Minibinder replacements against ribosome-binding factor A

The site on ribosome-binding factor A from the Patescibacteria group poses a problem of mixed chemistry. Its strands expose leucines, threonines and backbone groups, while the flanking helices carry acidic and basic side chains close together. A binder has to cover the nonpolar surface without burying charges that have no partner.

Target sequence, possibly a single domain of the protein: MTLRQDKVKENIRNIIAQFLRSESNRLSLITVTRVDVSSDLKKATIFVSVLPESGEESALNFLKRRRKDARDYLRKKLSMRSIPFIDFEIDYGEKNRQRIDELSQES

Starting design, a helical minibinder of 91 residues: GEEEEEEIKRKIIKFIRKKVSKKEFKLVKTAKTKKQRKKAIKKLRKAQKKIEKIVKKIAKKYGLSKFAEKYVLGIVKDKFKQLIDMIKNLQ

Co-folded model of the target and the binder:
């Protein structure tokens, strides 16, 4: 991974986090935990964690409806010639660990 | 290398997620009076400073690049700003 991609990922994370803060409410905390950018810089996948977990489906549906708005916000803040298309995913790495912990409690 | 840096970033993000958890979110949900909101914000800012200090120490210890350090500190800042904004937007 190049220094340019690291800078792009950091910028995208920061800007999308700003966008999400303007959309926040008391129902859930949505945090950007990871950003993957394609090598050609045309697509960015924004991974989020949601607290409480029961709000994940609602939050993800909301975020997917806002993909164009998020990209437009990114366009206003980034000084790149080409702005990547945005998609949102749940960061399952953290979710999988939490699920294992919950199941362990019942034994 | 870049692979080692990514692993260190993941570990720091995992630490941040554990430290900014149900306890901090509970402060948001239970701060109902103006006095409780001010107290909750003060507690959140104290927690933020503590976590940032730890993250900076880890970043320095493992020699993270400036962008990687900024990235993980940004996650801490974003989580706490969102929590504080939630409290401020309560009616």
């Amino acid at each position: 991974m190049t220094l340019r991609q690291d800078k792009v990922k950091e910028n995208i994370r920061n800007i999308i986090a700003q966008f999400l803060r303007s959309e926040s409410n008391r129902l859930s905390l949505i945090t950007v935990t990871r950003v993957d950018v394609s090598s050609d810089l045309k697509k960015a996948t924004i991974f989020v964690s949601v607290l409480p977990e029961s709000g994940e489906e609602s939050a993800l549906n909301f975020l997917k409806r806002r993909r164009k708005d998020a990209r437009d916000y990114l366009r206003k803040k980034l000084s790149m010639r080409s702005i990547p298309f945005i998609d949102f995913e749940i960061d399952y790495g953290e979710k999988n660990r939490q699920r294992i912990d919950e199941l362990s409690q019942e034994s | 290398g870049e692979e080692e840096e990514e692993e260190i970033k993941r570990k720091i993000i995992k630490f941040i997620r554990k430290k900014v958890s149900k306890k901090e979110f509970k402060l948001v949900k239970t701060a109902k009076t103006k006095k409780q909101r001010k107290k909750a914000i003060k507690k959140l800012r104290k927690a933020q400073k503590k976590i940032e200090k730890i993250v900076k120490k880890i970043a320095k210890k493992y020699g993270l690049s400036k962008f990687a350090e900024k990235y993980v500190l940004g996650i801490v800042k974003d989580k706490f700003k969102q929590l504080i904004d939630m409290i401020k937007n309560l009616q």

Every structure and every verdict on binding here comes from computation, not experiment. A script chooses the replacements, and each trial is built on and compared with the template, meaning the best design so far. The starting design meets the target through its first and third helices.

Trial 1. Phe67Leu and Lys81Leu alter the binder's third helix, where Phe67 rests against target Leu3 and Lys7, and Lys81 against target Arg21. The pair is favored by the calculation and becomes the template. Leu67 lies along target Asp6, Lys7 and Glu10, while Leu81 stays beside target Arg21, whose salt bridge passes from binder Asp78 to Asp85. A better fit at 67 or less repulsion at 81 could be responsible, but neither replacement is tested alone.

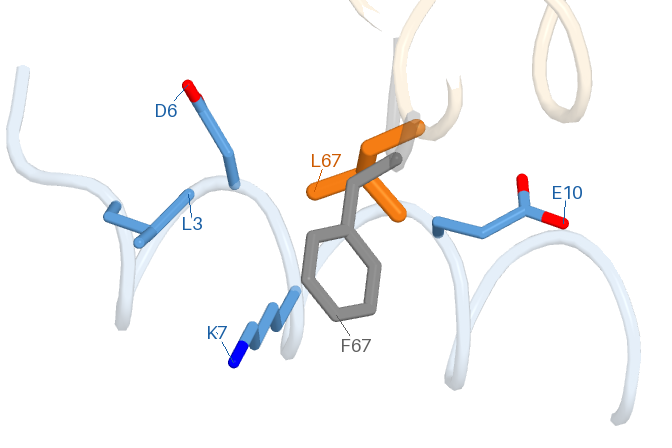
Phe67Leu near target Leu3, Asp6, Lys7 and Glu10, with the old side chain gray, the new one orange and target residues blue. Only one of the repeated predictions is pictured each time, with dashes for its possible hydrogen bonds; the text goes by what most predictions agree on, which may be fewer bonds.

Trial 2. Leu67His, Tyr71Ser, Gly74Asp and Gln82Phe all fall in the third helix. Leu67 and Tyr71 cover the charged target helix around Glu10, and Gly74 grazes target Arg13. Tyr71 and Gln82 also hydrogen-bond to the target backbone, at Val35 and Ile30 respectively. The set is predicted to be severely damaging. No reliable binding geometry emerges, plausibly because serine lacks tyrosine's reach and a phenylalanine side chain cannot make glutamine's hydrogen bond.

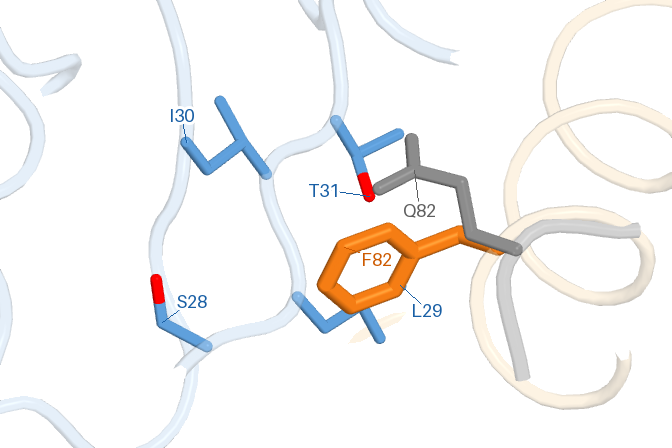
Gln82Phe, overlaid on the template's pose, with target Ser28, Leu29, Ile30 and Thr31.

Trial 3. Lys18Arg changes a first-helix residue with no steady partner, while Ile75Val and Leu81Asn change residues touching target Thr33 and Arg21, respectively. The calculation finds little difference, and the template stays. The shorter Val75 only skims the target, and Asn81 still meets target Arg21, suggesting that position 81 need not be hydrophobic.

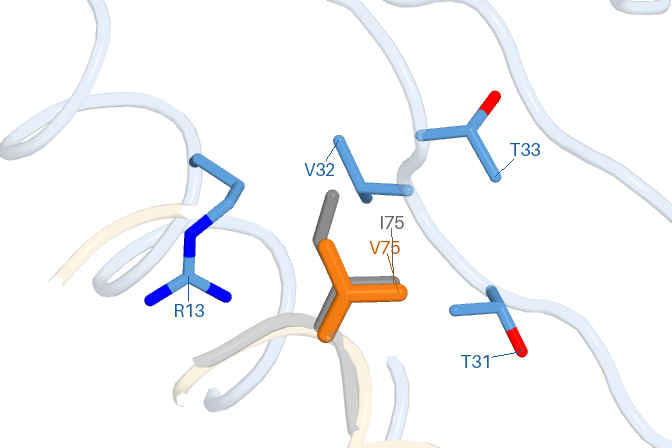
Ile75Val with target Arg13, Thr31, Val32 and Thr33.

Trial 4. Phe25Met replaces the first-helix ring lying on target Leu51 and Pro52, and Leu67Ile, Lys70Gln and Tyr71Gln replace the group around target Glu10. This variant underperforms badly in silico and cannot be placed with confidence. Losing two aromatic surfaces, along with a positive charge beside a glutamate, is a likely cause.

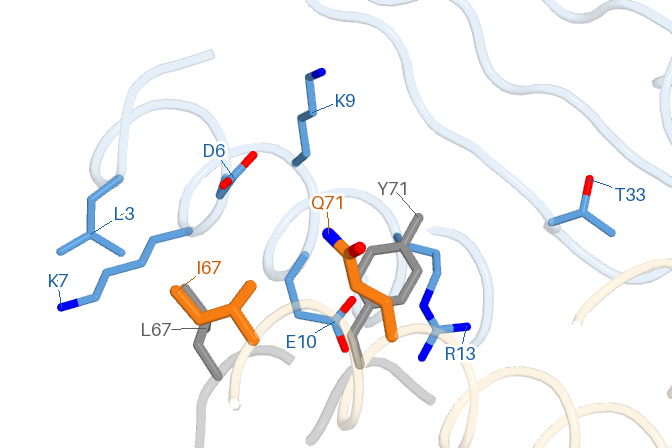
Tyr71Gln and Leu67Ile with target Asp6, Lys7, Lys9, Glu10 and Arg13.

Trial 5. The replacements are Glu6Asp, Arg17Lys, Leu81Tyr and Leu90Val. Binder Glu6 sits near the like-charged target Asp6, Arg17 brushes target Ser49 and Glu94, Leu81 meets target Arg21, and Leu90 has no steady contact. The calculation strongly disfavors the combination and gives no dependable complex. Both charges are conserved, and the template's contacts do not explain so large a loss.

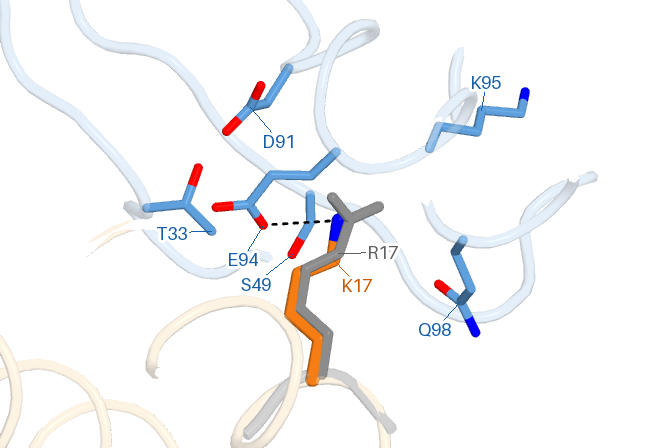
Arg17Lys with target Ser49, Asp91, Glu94 and Lys95.

Trial 6. Lys14Ser, Lys18Arg and Gly74Asn come together. In the first helix, Lys14 leans on target Glu94 and Lys18 is unengaged, while Gly74 is just within reach of target Arg13. The result is predicted to be damaging, with an uncertain pose. Removing a lysine near an acid or enlarging the glycine might contribute, but the effects cannot be separated.

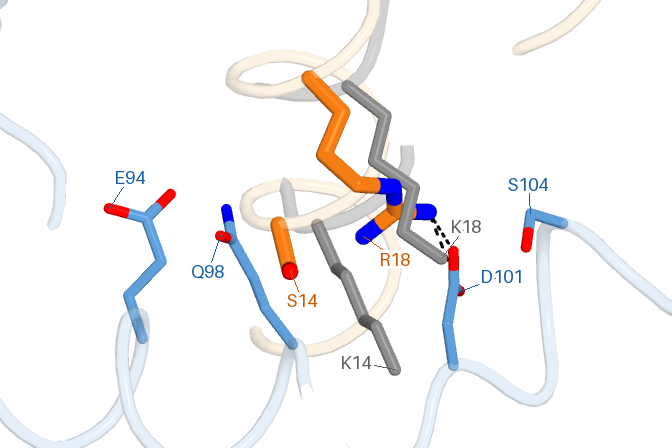
Lys14Ser and Lys18Arg with target Glu94, Gln98, Asp101 and Ser104.

Trial 7. Phe25Ala, Tyr71Asn and Asp85Glu change the ring on target Leu51 and Pro52, the ring on target Lys9, Glu10 and Arg13, and the acid paired with target Arg21. In silico, the variant falls far below the template and has no trustworthy pose. Since glutamate keeps the charge at 85, the missing rings are the likelier explanation.

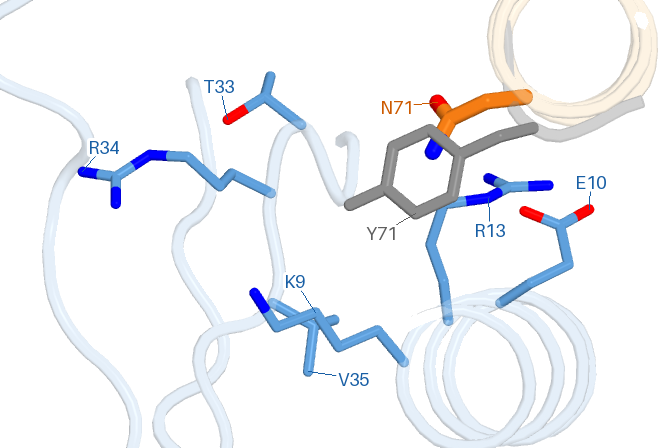
Tyr71Asn with target Lys9, Glu10, Arg13 and Val35.

Trial 8. Lys14Ser, beside target Glu94, and Lys18Arg return with Lys79Ile, which replaces a third-helix lysine hydrogen-bonded to target Thr31. They are predicted to be tolerated, without a gain, and are not retained. The binder shifts: Ser14 bonds to the backbone of target Glu94, Arg18 pairs with target Asp101, and Ile79 rests on target Thr31. These contacts may be offset as binder Lys70 and Leu83 leave target Glu10 and Leu29.

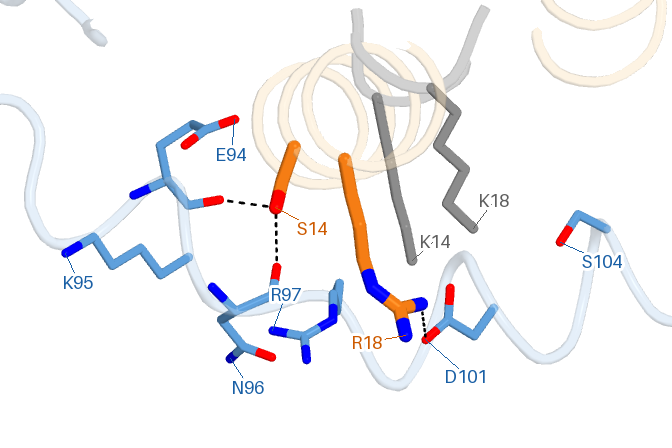
Lys14Ser and Lys18Arg with target Glu94, Lys95, Arg97 and Asp101.

Trial 9. Phe25Ile and Tyr71His alter the rings on target Leu51 and Arg13, and Met86Gln alters a third-helix contact with the target loop at Arg26 and Ser28. The set is heavily disfavored by the calculation, leaving the complex unresolved. Histidine, though aromatic, may be too short to reproduce tyrosine's backbone hydrogen bond, but the other replacements could share the blame.

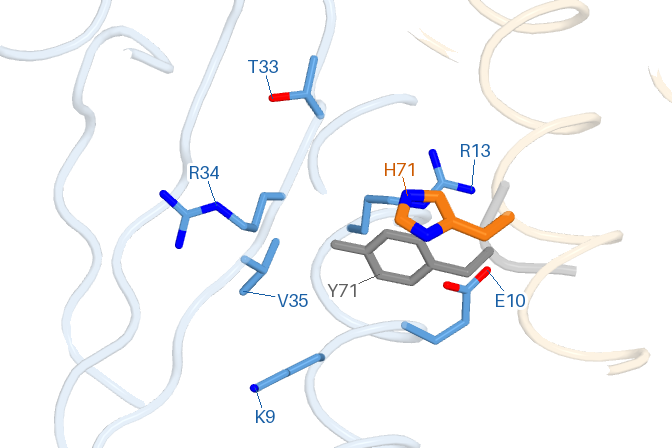
Tyr71His with target Lys9, Glu10, Arg13 and Val35.

Trial 10. Phe25Leu removes a ring facing target Leu51 and Pro52, and Leu81Phe adds one at the position facing target Arg21. The pair underperforms in silico. Without a reliable pose, reduced coverage at 25 cannot be distinguished from excess bulk at 81.

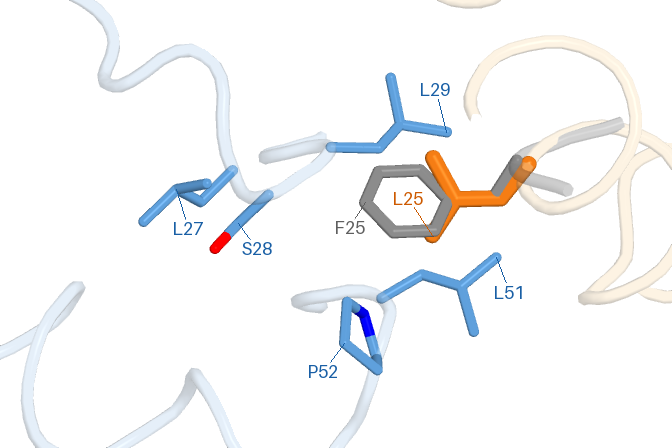
Phe25Leu with target Leu27, Ser28, Leu29, Leu51 and Pro52.

Trial 11. Glu2Arg reverses a charge that grazes target Thr2, Lys70Glu reverses one touching target Glu10, and Ile75Met lengthens the side chain on target Thr33. The calculation disfavors this variant and settles on no clear geometry. Repulsion between binder Glu70 and target Glu10 is a reasonable suspect.

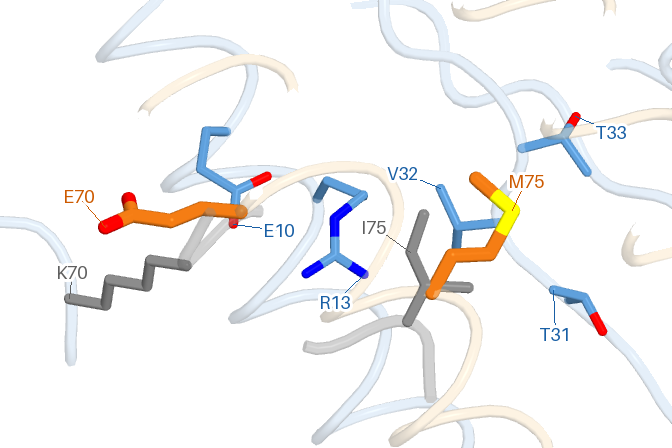
Ile75Met and Lys70Glu with target Glu10, Arg13 and Thr33.

Trial 12. Arg17Ile, Lys29Leu and Leu81Arg replace, in turn, a loose neighbor of target Ser49 and Glu94, a residue with no steady contact, and the leucine on target Arg21. The variant is level with the template in silico and is set aside. Ile17 settles against target Thr33, Ser49 and Glu94, and Leu29 of the binder stays unengaged. Arg81 puts a like charge beside target Arg21, which may cancel any benefit of the closer fit at 17.

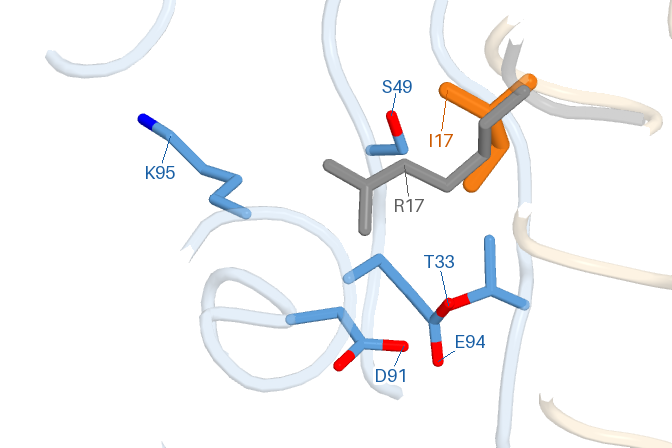
Arg17Ile with target Thr33, Ser49 and Glu94.

Trial 13. Arg10Gln removes a positive charge near target Arg97, Phe25Leu trims the ring on target Leu51 and Pro52, and Leu81Lys restores the original neighbor of target Arg21. Together they are predicted to be tolerated but no better, so the template is unchanged. Gln10 skims target Arg34, Leu25 keeps only target Leu51, and Lys81 brings back a like-charge pairing. Leucine can evidently serve at 25 in this setting, which casts suspicion on Phe81 in trial 10.

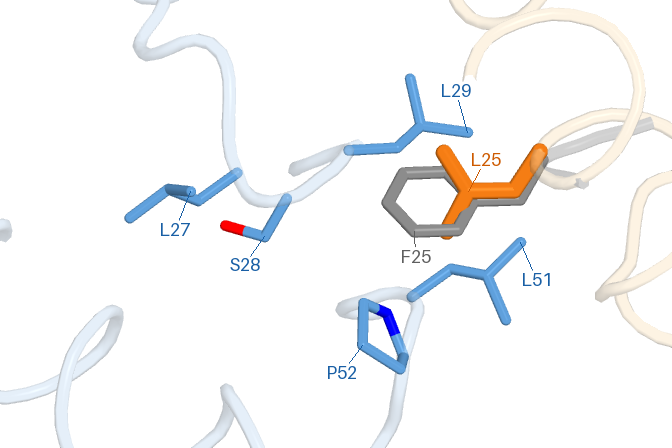
Phe25Leu beside target Leu29, Leu51 and Pro52.

Trial 14. Arg10Met and Phe25Leu, at positions facing target Arg97 and Leu51, accompany Leu67Ser and Gly74Asn, at positions facing the target helix from Asp6 to Arg13. The combination is disfavored by the calculation, and its placement is doubtful. Serine may offer too little surface to replace Leu67, although nothing isolates that effect.

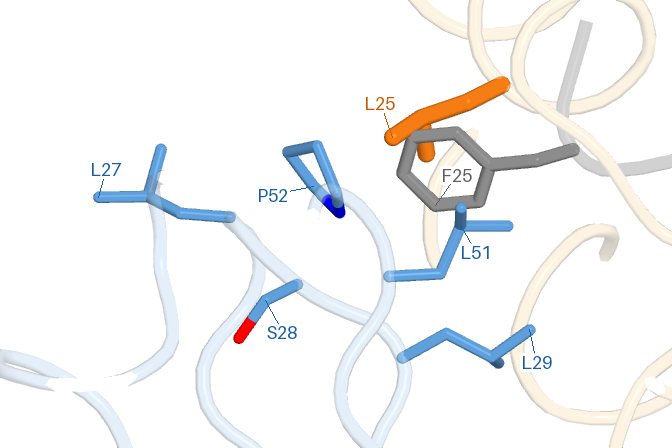
Phe25Leu among target Leu27, Leu29, Leu51 and Pro52.

Trial 15. The replacements are Glu2Lys, Arg17Leu, Lys70Arg and Gly74Asn. Lys70 touches target Glu10, while Glu2, Arg17 and Gly74 make only glancing contacts, around target Thr2, Ser49 and Arg13 respectively. The set is predicted to be advantageous, and all four enter the template. Lys2 forms a salt bridge with target Asp6 and Arg70 with target Glu10, while Leu17 nestles against target Thr31, Thr33, Ser49 and Glu94. Asn74 makes only light contact. Better charge pairing and packing seem to outweigh the loss of binder Tyr71's bond to target Val35 and the approach of Arg70 to target Lys7.

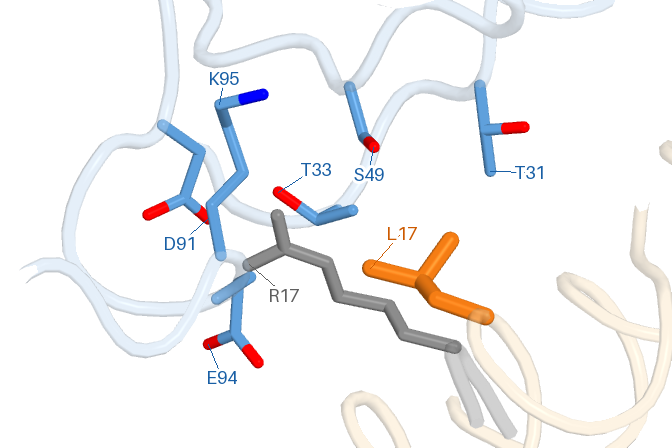
Arg17Leu with target Thr31, Thr33, Ser49 and Glu94.

Trial 16. Lys14Ser and Lys18Arg are now combined with Ser21Lys. In this template Lys14 touches target Asn96, Lys18 remains free, and Ser21 scarcely reaches target Leu51. The variant outperforms the template in silico and takes its place. Ser14 hydrogen-bonds to target Glu94 and Arg97, Arg18 lies on target Gln98 and pairs with target Asp101, and Lys21 rests on target Leu51, probably through its methylene groups. The same replacements at 14 and 18 bring no net gain in trials 6 and 8, so their value appears to depend on the surrounding sequence, or else Lys21 supplies the benefit.

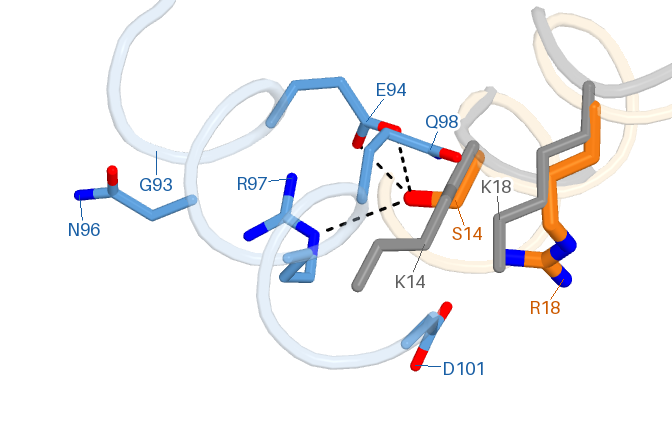
Lys14Ser and Lys18Arg with target Glu94, Asn96, Arg97, Gln98 and Asp101.

Trial 17. Lys2Leu replaces the salt-bridge partner of target Asp6, Leu17Ile reshapes the side chain on target Thr31, Ser49 and Glu94, and Leu83Lys changes a third-helix contact with target Leu29. The predicted damage is large, and no credible pose remains. Isoleucine is tolerated at 17 in trial 12, so the lost salt bridge or the new charge facing a leucine is more suspect.

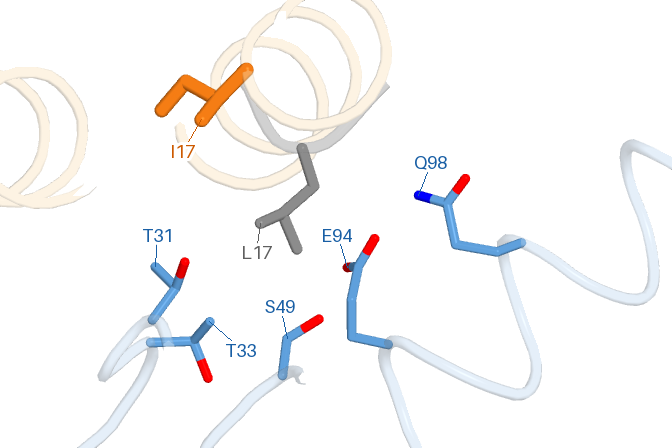
Leu17Ile, overlaid on the template's pose, with target Thr31, Thr33, Ser49 and Glu94.

Trial 18. Glu6Ala and Lys21Thr change binder residues beside target Asp6 and Leu51, while Arg70Ile and Ile75Phe change those engaging target Glu10 and Arg13. The calculation disfavors the set by a wide margin and cannot position it reliably. Isoleucine cannot form the salt bridge at 70, and a rigid ring may overfill the space at 75.

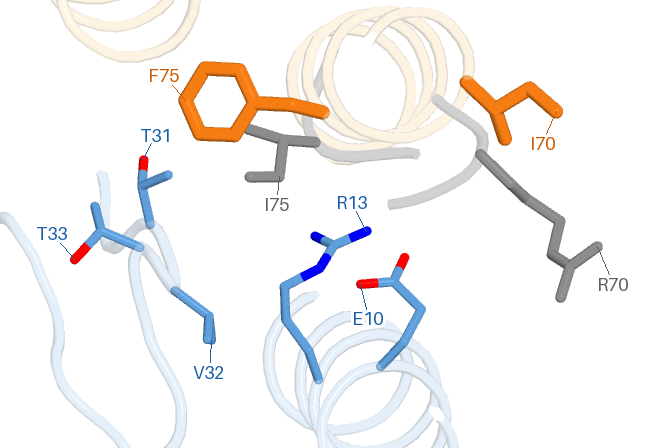
Ile75Phe and Arg70Ile with target Glu10, Arg13, Thr31 and Thr33.

Trial 19. Glu5Asp shortens a residue with no steady contact, Lys79Ile replaces the hydrogen-bond donor to target Thr31, and Leu81Asn changes the neighbor of target Arg21. This variant greatly outperforms the template in silico, and all three replacements are kept. Ile79 spans target Leu29 and Thr31, Asn81 stays on target Arg21, and binder Asn74 trades a hydrogen bond for packing with target Asn14. Binder Asp78 loses its salt bridge to target Arg13. Added nonpolar cover on the strand may help, but Ile79 and Asn81 each appear in earlier neutral trials, and the contacts do not fully explain the size of the gain.

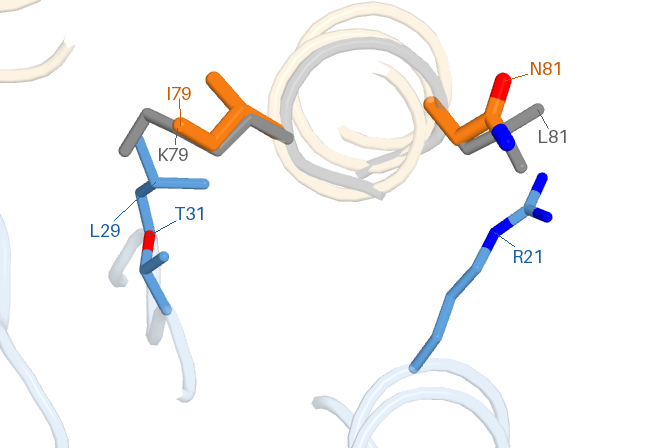
Lys79Ile and Leu81Asn with target Arg21, Leu29 and Thr31.

The design from trial 19 is the best overall, strongly favored over the start by the calculation and with a confidently predicted interface. It carries Glu2Lys, Glu5Asp, Lys14Ser, Arg17Leu, Lys18Arg, Ser21Lys, Phe67Leu, Lys70Arg, Gly74Asn, Lys79Ile and Lys81Asn.

Final sequence: GKEEDEEIKRKIISFILRKVKKKEFKLVKTAKTKKQRKKAIKKLRKAQKKIEKIVKKIAKKYGLSKLAERYVLNIVKDIFNQLIDMIKNLQ

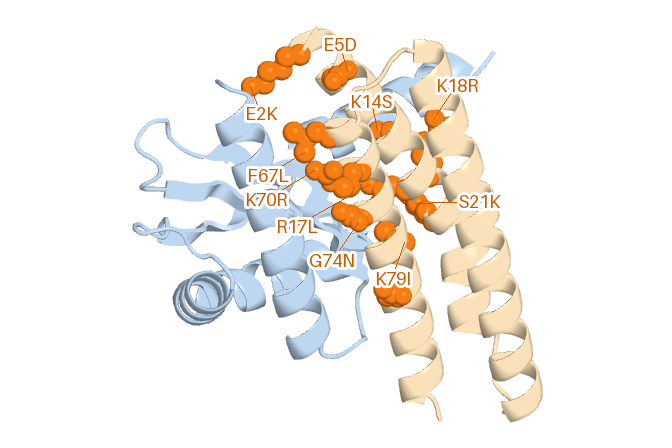
The final complex, with the target pale blue, the binder pale orange and side chains that differ from the start as orange spheres.

Against this target, the predictions favor nonpolar cover over the strands and adjoining loops. Binder Ile13, Leu17 and Ile79 cover target Thr33, Thr31 and Leu29, binder Phe25 and Lys21 meet target Leu51, and binder Met86 reaches the loop at target Arg26 and Ser28. Binder Leu67, Tyr71 and Ile75 lie along the charged helix around target Glu10 and Arg13. Tyr71 and Gln82 also supply hydrogen bonds to the target backbone, at Thr33 and Ile30 in the final model.

Around this center, the predictions favor complementary charges: basic side chains at binder positions 2, 18 and 70 for target Asp6, Asp101 and Glu10, and an acid at 85 for target Arg21. Small polar residues suit binder positions 14, 74 and 81 in the final context, though none is shown to help alone.

The clearest thing to avoid is replacing binder Tyr71, since every variant lacking it is strongly disfavored. An acid at binder position 70, a charge at 83, larger side chains at 75 and aromatic rings at 81 also occur only in disfavored variants. Each warning comes from replacements made in groups, so the predictions support the overall pattern more firmly than any single assignment.